Mutating a minibinder against a WXG100 family protein

The target is a WXG100 family type VII secretion target from Chloroflexota.

Target sequence: MPEIRANPSALEASASVIESNASIIQRELRAANDLLSSLRRTFIGQRAESFFRQYDAAFAEMQGVVAQMQGLAEELRQSARALRAADQG

Starting binder sequence: MKRKRPIKRLERAEKAFKPLEDFAEDWIDEEDDDDDEEIKEIFKALGRVVPRMTRAFEVYLEIKNNIRRVFDDDDDDDDDEEEEEEED

Modelled complex:
């Protein structure tokens, strides 16, 4: 039985939404990181060190999610290409 | 199918952000100096990131679910024998 997937345009549209959100997240992370760099120069002490450690952990995880989002979008675009190729072959 | 490995990565990011969010709430309540504004802006920026990550995963899961709905012959007419299988 042939399996029917979502149409290529829908897959590409979904991929674009994911990519757009990934780009916006990267902008927010850069803005946060710029503020943090300024804060590192003036905010000191044990609480400051704890805050920076927790921020670095969260930032690293968020960057990892951004990379995953980009991979998901690429997967959807590859699926769209495969569907178009199957229709023509 | 409801769960995939992509959701685990999202959960890790949310879990990593939670202690930082709690720290900020405690710190802002206890600290009253100029650094509070930069800390507030950092949390606002990161706070906007979390729902966007969630939204992206929702979009991905929705398109995967649409594949299933199309295969289940979910037409607008809601007929039960309009598949290609009915071509007897």
């Amino acid at each position: 039985m042939p399996e029917i997937r979502a149409n290529p345009s829908a897959l590409e549209a979904s991929a674009s939404v994911i990519e757009s959100n990934a780009s916006i997240i990267q902008r927010e992370l850069r803005a946060a990181n710029d503020l943090l760099s300024s804060l590192r120069r003036t905010f000191i002490g044990q609480r400051a060190e704890s805050f920076f450690r927790q921020y670095d952990a969260a930032f690293a995880e968020m960057q990892g999610v951004v990379a995953q989002m980009q991979g998901l979008a690429e997967e959807l675009r590859q699926s769209a290409r495969a569907l178009r190729a199957a229709d023509q072959g | 199918m409801k769960r995939k490995r992509p959701i685990k990565r999202l959960e890790r990011a949310e879990k990593a952000f939670k202690p930082l969010e709690d720290f900020a709430e405690d710190w802002i309540d206890e600290e009253d100096d100029d650094d509070d504004e930069e800390i507030k802006e950092i949390f606002k920026a990161l706070g906007r990131v979390v729902p966007r990550m969630t939204r992206a995963f929702e979009v991905y899961l929705e398109i995967k679910n649409n594949i299933r709905r199309v295969f289940d012959d979910d037409d607008d007419d809601d007929d039960d024998e309009e598949e290609e299988e009915e071509e007897d």

All structures and outcomes here are computed, and none comes from a laboratory measurement.

What happens when the binder's first helix takes phenylalanine 17 to leucine and leucine 20 to alanine? Phe17 rests on target Met62, and Leu20 on target Phe51, Gln54 and Tyr55.

Prediction: The modelled interaction gets weaker. Leu17 still reaches Met62, but Ala20 keeps only Gln54. Leaving the target's aromatic rings less covered is the likely cost.

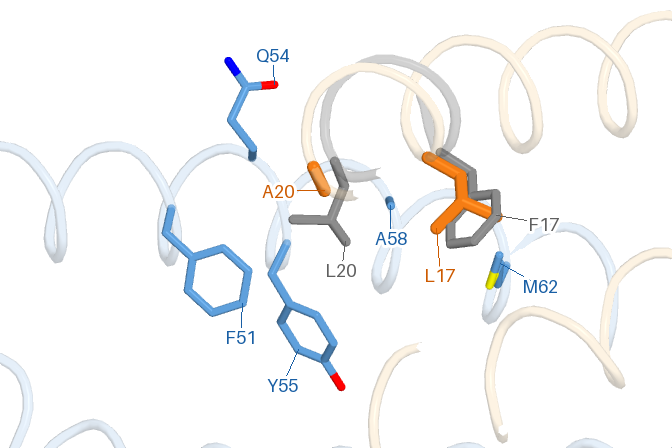
Leucine 20 to alanine and phenylalanine 17 to leucine by target Phe51, Tyr55 and Met62, with old side chains gray, new ones orange and target residues blue. Each close-up shows one of several predicted models, with close polar atoms joined by dashes; the discussion ignores those that don't recur across predictions.

How about phenylalanine 71 to glutamine with glutamate 85 to alanine? Phe71, in the binder's second helix, grazes target Ile4, while Glu85 sits in the tail without a lasting partner.

Prediction: The design scores level with the start. Neither new residue holds on to the target, so these positions probably contribute little.

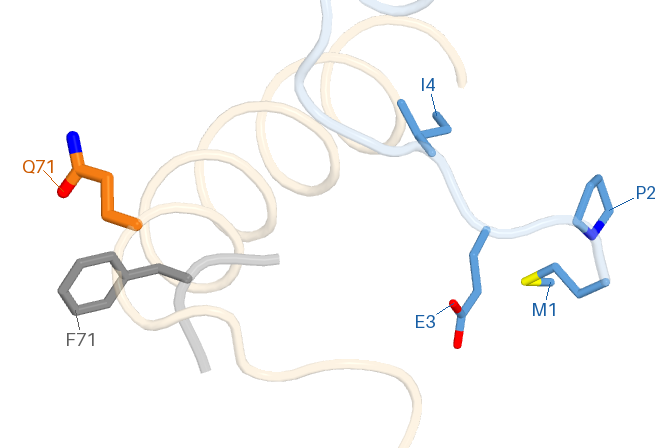
Phenylalanine 71 to glutamine near target Met1 through Ile4.

What comes of arginine 52 to glutamate and lysine 64 to glutamate, both in the second helix? Arg52 hydrogen-bonds to target Asn21 and lies against Ile24 and Ile25. Lys64 forms a salt bridge with target Glu75.

Prediction: The design scores far below the start, and no reliable binding pose emerges. Repulsion from target Glu28 and Glu75 is plausible, though neither charge reversal is tested alone.

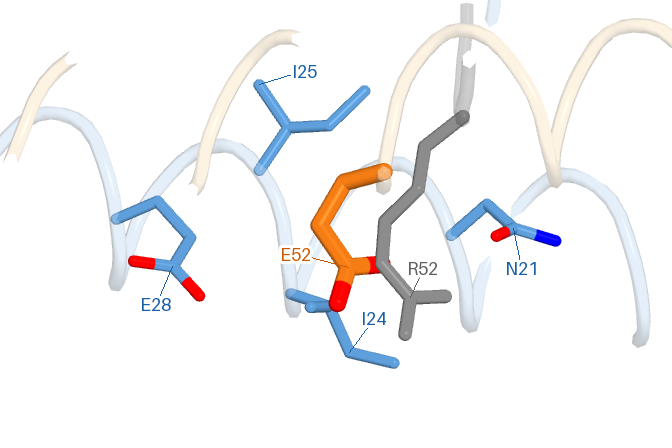
Arginine 52 to glutamate, laid onto the earlier pose, with target Asn21, Ile24, Ile25 and Glu28.

Does it matter if we change aspartate 26 to glutamate and glutamate 84 to aspartate? Asp26, in the first helix, skims target Arg47, and the tail's Glu84 has no stable contact.

Prediction: The result is essentially unchanged. Both mutations preserve charge, and neither new side chain settles on the target.

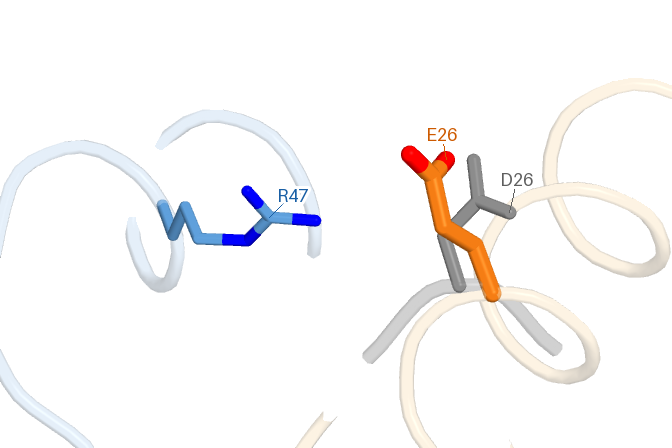
Aspartate 26 to glutamate near target Arg47.

What about valine 49 to methionine and phenylalanine 71 to tryptophan? Val49, midway along the second helix, nestles among target Ile25, Glu28, Leu29 and Met62. Phe71 only brushes target Ile4.

Prediction: This design underperforms the start in silico. Met49 lies on target Glu28, Ala31 and Ala32, Trp71 finds target Leu76, and the binder shifts, losing contacts with target Leu39, Glu61 and Leu72. Either larger side chain could be upsetting the fit.

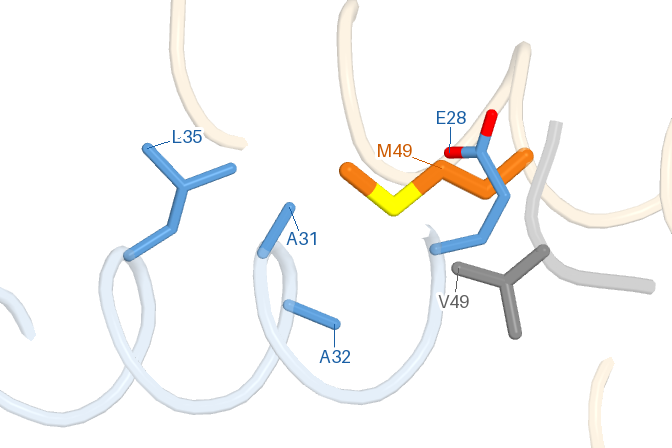
Valine 49 to methionine by target Glu28, Ala31, Ala32 and Leu35, with the old binder laid onto the new pose.

How does the second helix respond to aspartate 35 to asparagine and arginine 48 to glutamine? Asp35 touches target Leu39, and Arg48 makes a salt bridge with target Glu28.

Prediction: The modelled interaction gets stronger, making this the best design so far, and both mutations stay. Asn35 keeps Leu39, adds target Phe43 and hydrogen-bonds to target Thr42. A neutral amide may suit that largely nonpolar patch better than a charge. Gln48 gives up the salt bridge, which seems dispensable.

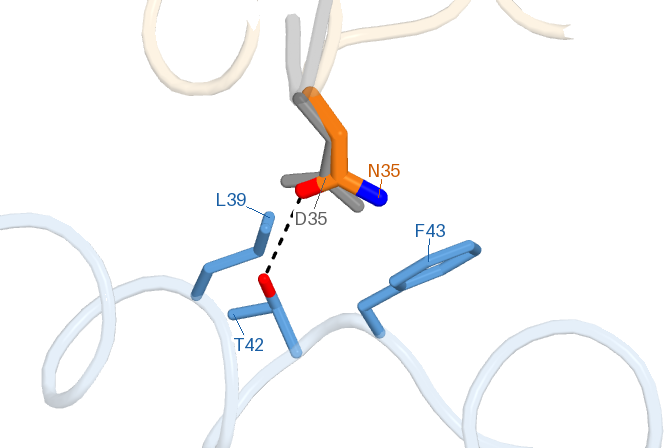
Aspartate 35 to asparagine with target Leu39, Thr42 and Phe43.

What do proline 19 to lysine and glutamate 38 to leucine do? Pro19, in the first helix, hardly reaches target Gln54. Glu38, in the second, hydrogen-bonds to target Ser38 and leans on Leu39.

Prediction: This is expected to be a stronger binder than the best design so far, so both mutations carry forward. Lys19 lies against Gln54, and Leu38 against Ser38 and Leu39. Removing proline may steady the helix, and leucine offers Leu39 a hydrophobic partner. Either could account for the gain.

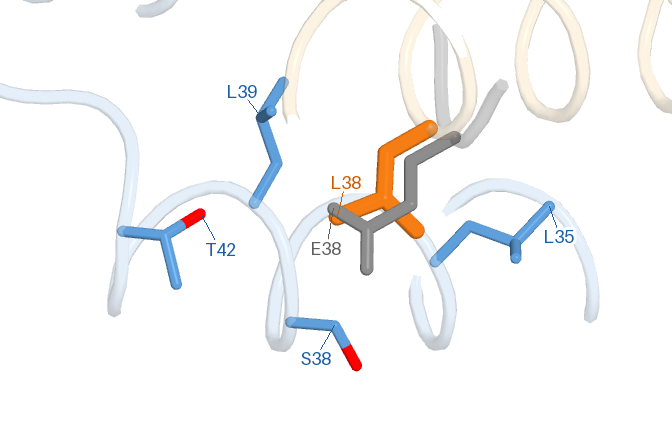
Glutamate 38 to leucine with target Leu35, Ser38, Leu39 and Thr42.

What follows from alanine 16 to leucine and alanine 56 to tyrosine, one in each helix? Ala16 faces target Ala58, and Ala56 meets target Ile18 and Met69.

Prediction: The pair scores below the best design so far. Leu16 spreads onto target Ala57 and Glu61, and Tyr56 reaches target Val17 and hydrogen-bonds to Asn21. However, binder Ile39, Ile42 and Leu46 lose contacts with target Phe51, Tyr55 and Met62, respectively. The added bulk may prop the helices apart.

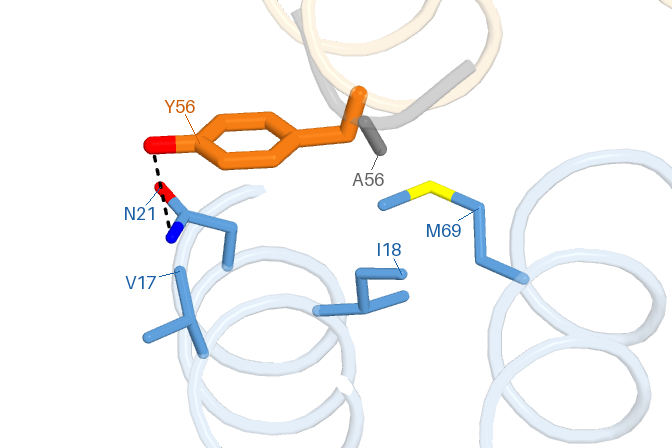
Alanine 56 to tyrosine with target Val17, Ile18, Asn21 and Met69.

And arginine 55 to glycine with alanine 56 to serine? In the second helix, Arg55 just grazes target Asn21, while Ala56 sits on target Ile18 and Met69.

Prediction: The modelled interaction holds steady, and the mutations are not kept. Gly55 makes no lasting contact. Ser56 retains alanine's partners and hydrogen-bonds to Asn21, so a small polar residue appears to fit.

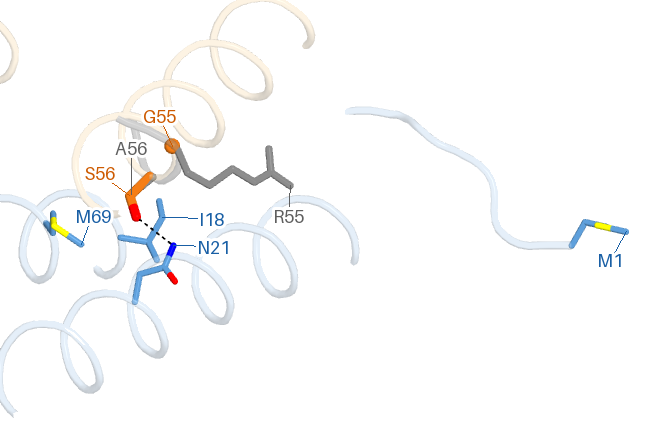
Alanine 56 to serine and arginine 55 to glycine near target Ile18, Asn21 and Met69.

What is the effect of phenylalanine 57 to asparagine and asparagine 66 to methionine, also in the second helix? Phe57 covers target Val65, Met69 and Leu72, and Asn66 hydrogen-bonds to the backbone of target Ile4.

Prediction: The design ties with the best so far. Asn57 loses the ring's contacts, and Met66 only skims Ile4. The contacts do not explain why these losses are tolerated.

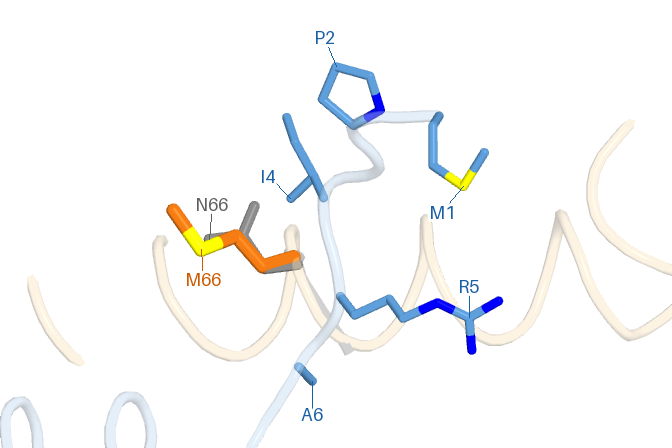
Asparagine 66 to methionine near target Ile4, Arg5 and Ala6.

How do proline 6 to phenylalanine and alanine 45 to leucine fare? Pro6, early in the first helix, touches target Leu72. Ala45, in the second, touches target Ala32.

Prediction: The design outperforms the best so far in silico and replaces it. Phe6 spans target Val65, Gln68, Met69 and Leu72, while Leu45 covers target Glu28, Ala31 and Ala32. Both plausibly bury more nonpolar surface, and losing another proline may favor the helix.

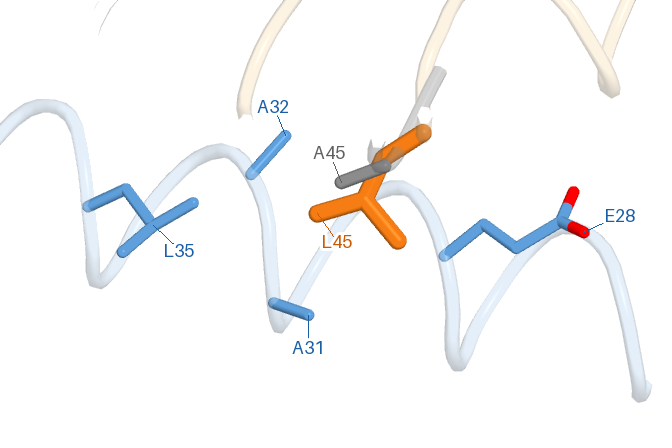
Alanine 45 to leucine with target Glu28, Ala31, Ala32 and Leu35.

What if the first helix takes lysine 2 to arginine and alanine 16 to serine? Lys2 is in glancing contact with target Glu75, and Ala16 rests on target Ala58.

Prediction: There is no appreciable change, so neither is adopted. Arg2 forms a salt bridge with Glu75, perhaps too exposed to be worth much. Ser16, still small, stays on Ala58.

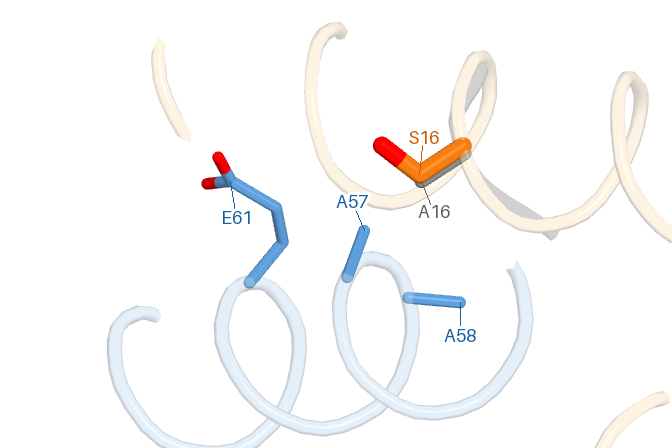
Alanine 16 to serine with target Ala57, Ala58 and Glu61.

Where do arginine 52 to tyrosine and alanine 56 to serine lead? Arg52 now lies along target Ile24 and Ile25 and forms a salt bridge with Glu28. Ala56 touches target Ile18.

Prediction: The design scores on a par with the best so far. Tyr52 gives up the salt bridge but covers both isoleucines and target Asn21, to which Ser56 again hydrogen-bonds. Position 52 apparently does not require a positive charge.

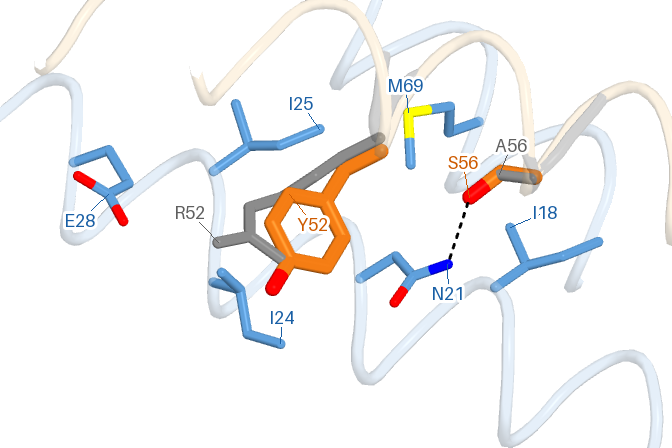
Arginine 52 to tyrosine and alanine 56 to serine with target Ile18, Asn21, Ile24, Ile25 and Glu28.

How about arginine 52 to glutamine with isoleucine 67 to valine? Arg52 contacts target Ile24, Ile25 and Glu28, and Ile67, late in the second helix, meets target Ala6 and Leu11.

Prediction: Expected binding strength stays about the same. Gln52 keeps Ile25 and hydrogen-bonds to Glu28, while Val67 keeps Leu11. These partial substitutes seem sufficient.

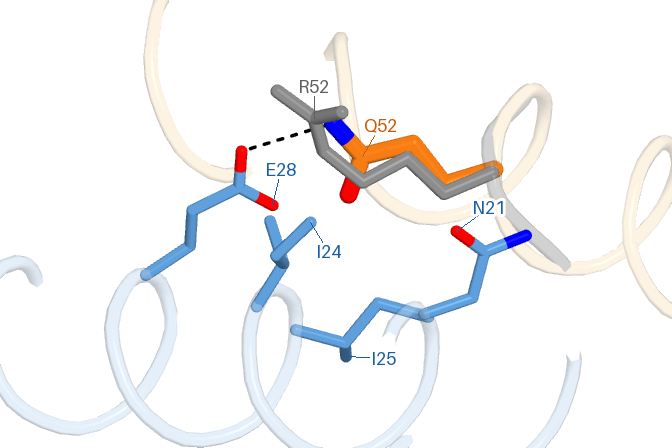
Arginine 52 to glutamine with target Asn21, Ile24, Ile25 and Glu28.

What results from alanine 16 to proline and glutamate 82 to aspartate? Ala16 faces target Ala58 from the middle of the first helix, and the tail's Glu82 has no regular partner.

Prediction: The modelled interaction gets much weaker. Pro16 touches target Ala57, Ala58 and Glu61, but binder Phe6 loses target Val65, Gln68 and Met69. Asp82 remains unengaged. Proline cannot donate a backbone hydrogen bond, so it probably distorts the helix carrying Phe6.

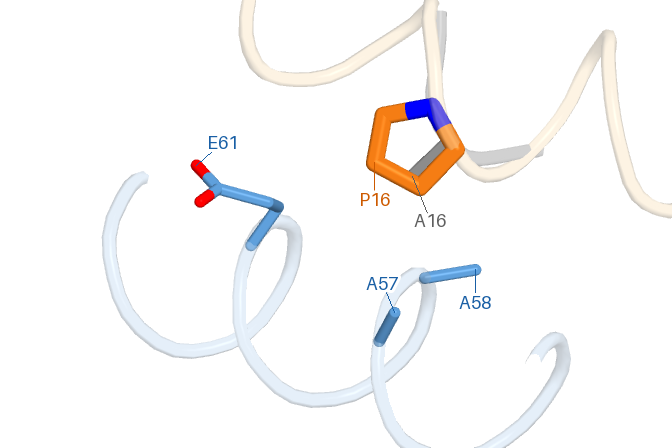
Alanine 16 to proline with target Ala57, Ala58 and Glu61.

What about lysine 19 to leucine and glutamate 41 to isoleucine? Lys19 lies on target Gln54, and Glu41, in the second helix, brushes target Leu35.

Prediction: The pair falls far below the best design so far in silico. Ile41 settles on Leu35, but Leu19 largely lets go of Gln54. Binder Asn35, Leu38 and Ile39 also lose packing against target Thr42, Ser38 and Phe43, respectively. These edge positions may prefer polar side chains, though the contacts explain the size of the drop poorly.

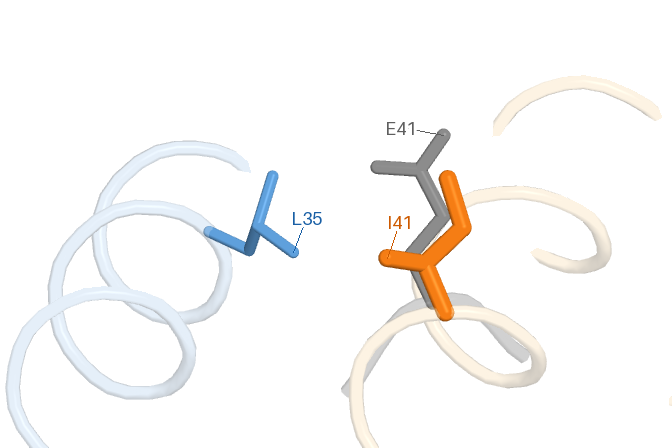
Glutamate 41 to isoleucine beside target Leu35.

How does the binder take arginine 9 to threonine and glutamate 31 to asparagine? Arg9, in the first helix, rests on target Gly64 and Gln68. Glu31, in the loop between the helices, forms a salt bridge with target Arg47.

Prediction: A weaker binder than the best design so far is expected. Thr9 touches target Val65 and hydrogen-bonds to Gln68. Asn31 disengages, and binder Glu30 takes over the salt bridge, while binder Asn35 and Ile39 lose some packing. A looser fit near the loop may be responsible.

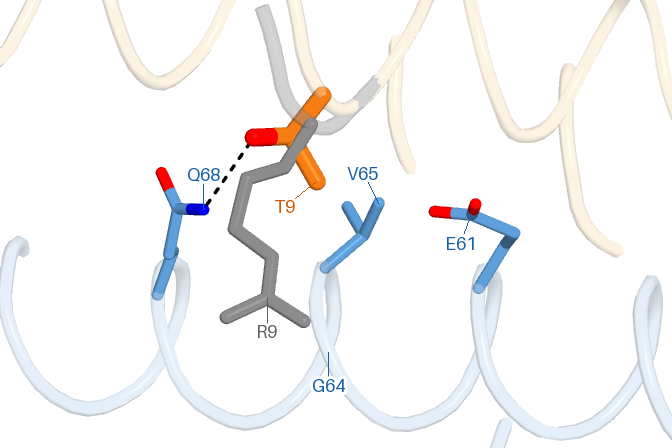
Arginine 9 to threonine with target Glu61, Gly64, Val65 and Gln68.

What happens with phenylalanine 17 to leucine and leucine 45 to lysine? Phe17 touches target Met62, and Leu45 covers target Glu28, Ala31 and Ala32.

Prediction: The design scores about even with the best so far. Leu17 only grazes Met62. Lys45 lies on target Ala31, Ala32 and Leu35, its carbon chain probably standing in for leucine. Since Leu17 is tolerated here, Ala20 looks the likelier cause of the first design's decline.

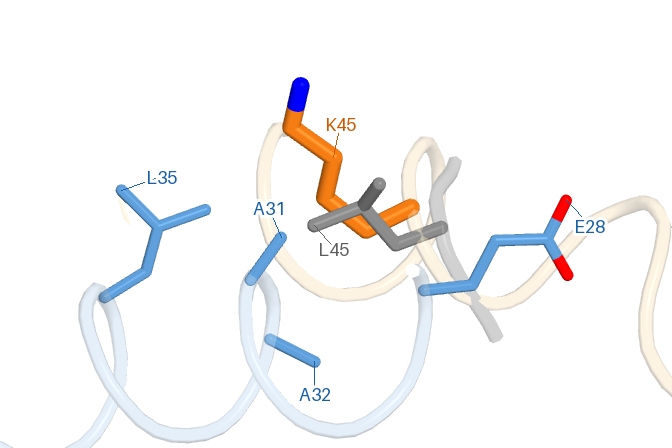
Leucine 45 to lysine with target Glu28, Ala31, Ala32 and Leu35.

The best design overall carries Phe6, Lys19, Asn35, Leu38, Leu45 and Gln48. It scores far above the start, with a confidently predicted interface.

Final binder sequence: MKRKRFIKRLERAEKAFKKLEDFAEDWIDEEDDDNDELIKEIFKLLGQVVPRMTRAFEVYLEIKNNIRRVFDDDDDDDDDEEEEEEED

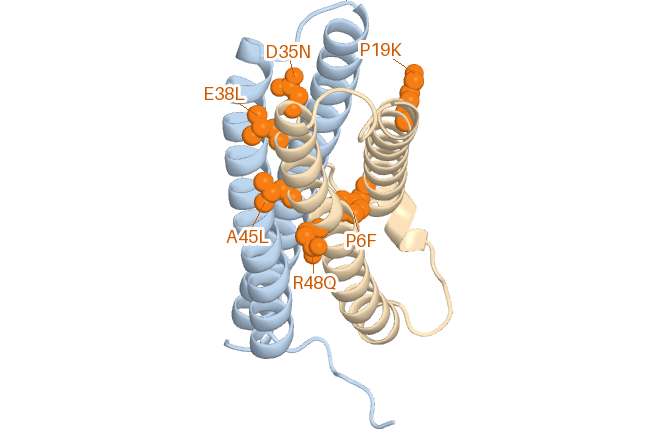
The final complex, with the target pale blue, the binder pale orange and side chains that differ from the start as orange spheres.

The predictions favor two unbroken helices covering the target's hydrophobic face. Binder Leu20, Phe23, Trp27, Ile39, Ile42 and Leu46 cover the region around target Leu39, Phe43, Phe51 and Tyr55. Binder Val49, Met53 and Phe6 continue across target Ile25, Met62, Val65 and Met69, while binder Tyr60 and Ile63 meet target Leu76.

Because the mutations come in pairs, individual preferences remain inferences. On the binder, they point to an aromatic at position 6, small residues at 16 and 56, a neutral amide at 35, leucine at 38 and a longer carbon chain at 45. At the edges, the predictions favor keeping Arg9, Lys19 and Glu41, with Glu31 and Lys64 opposite target Arg47 and Glu75. Binder position 52 accepts arginine, tyrosine or glutamine. The changes to avoid are proline at 16, shrinking Leu20, extra bulk at 16, 49 or 56, and acidic side chains facing the target's glutamates.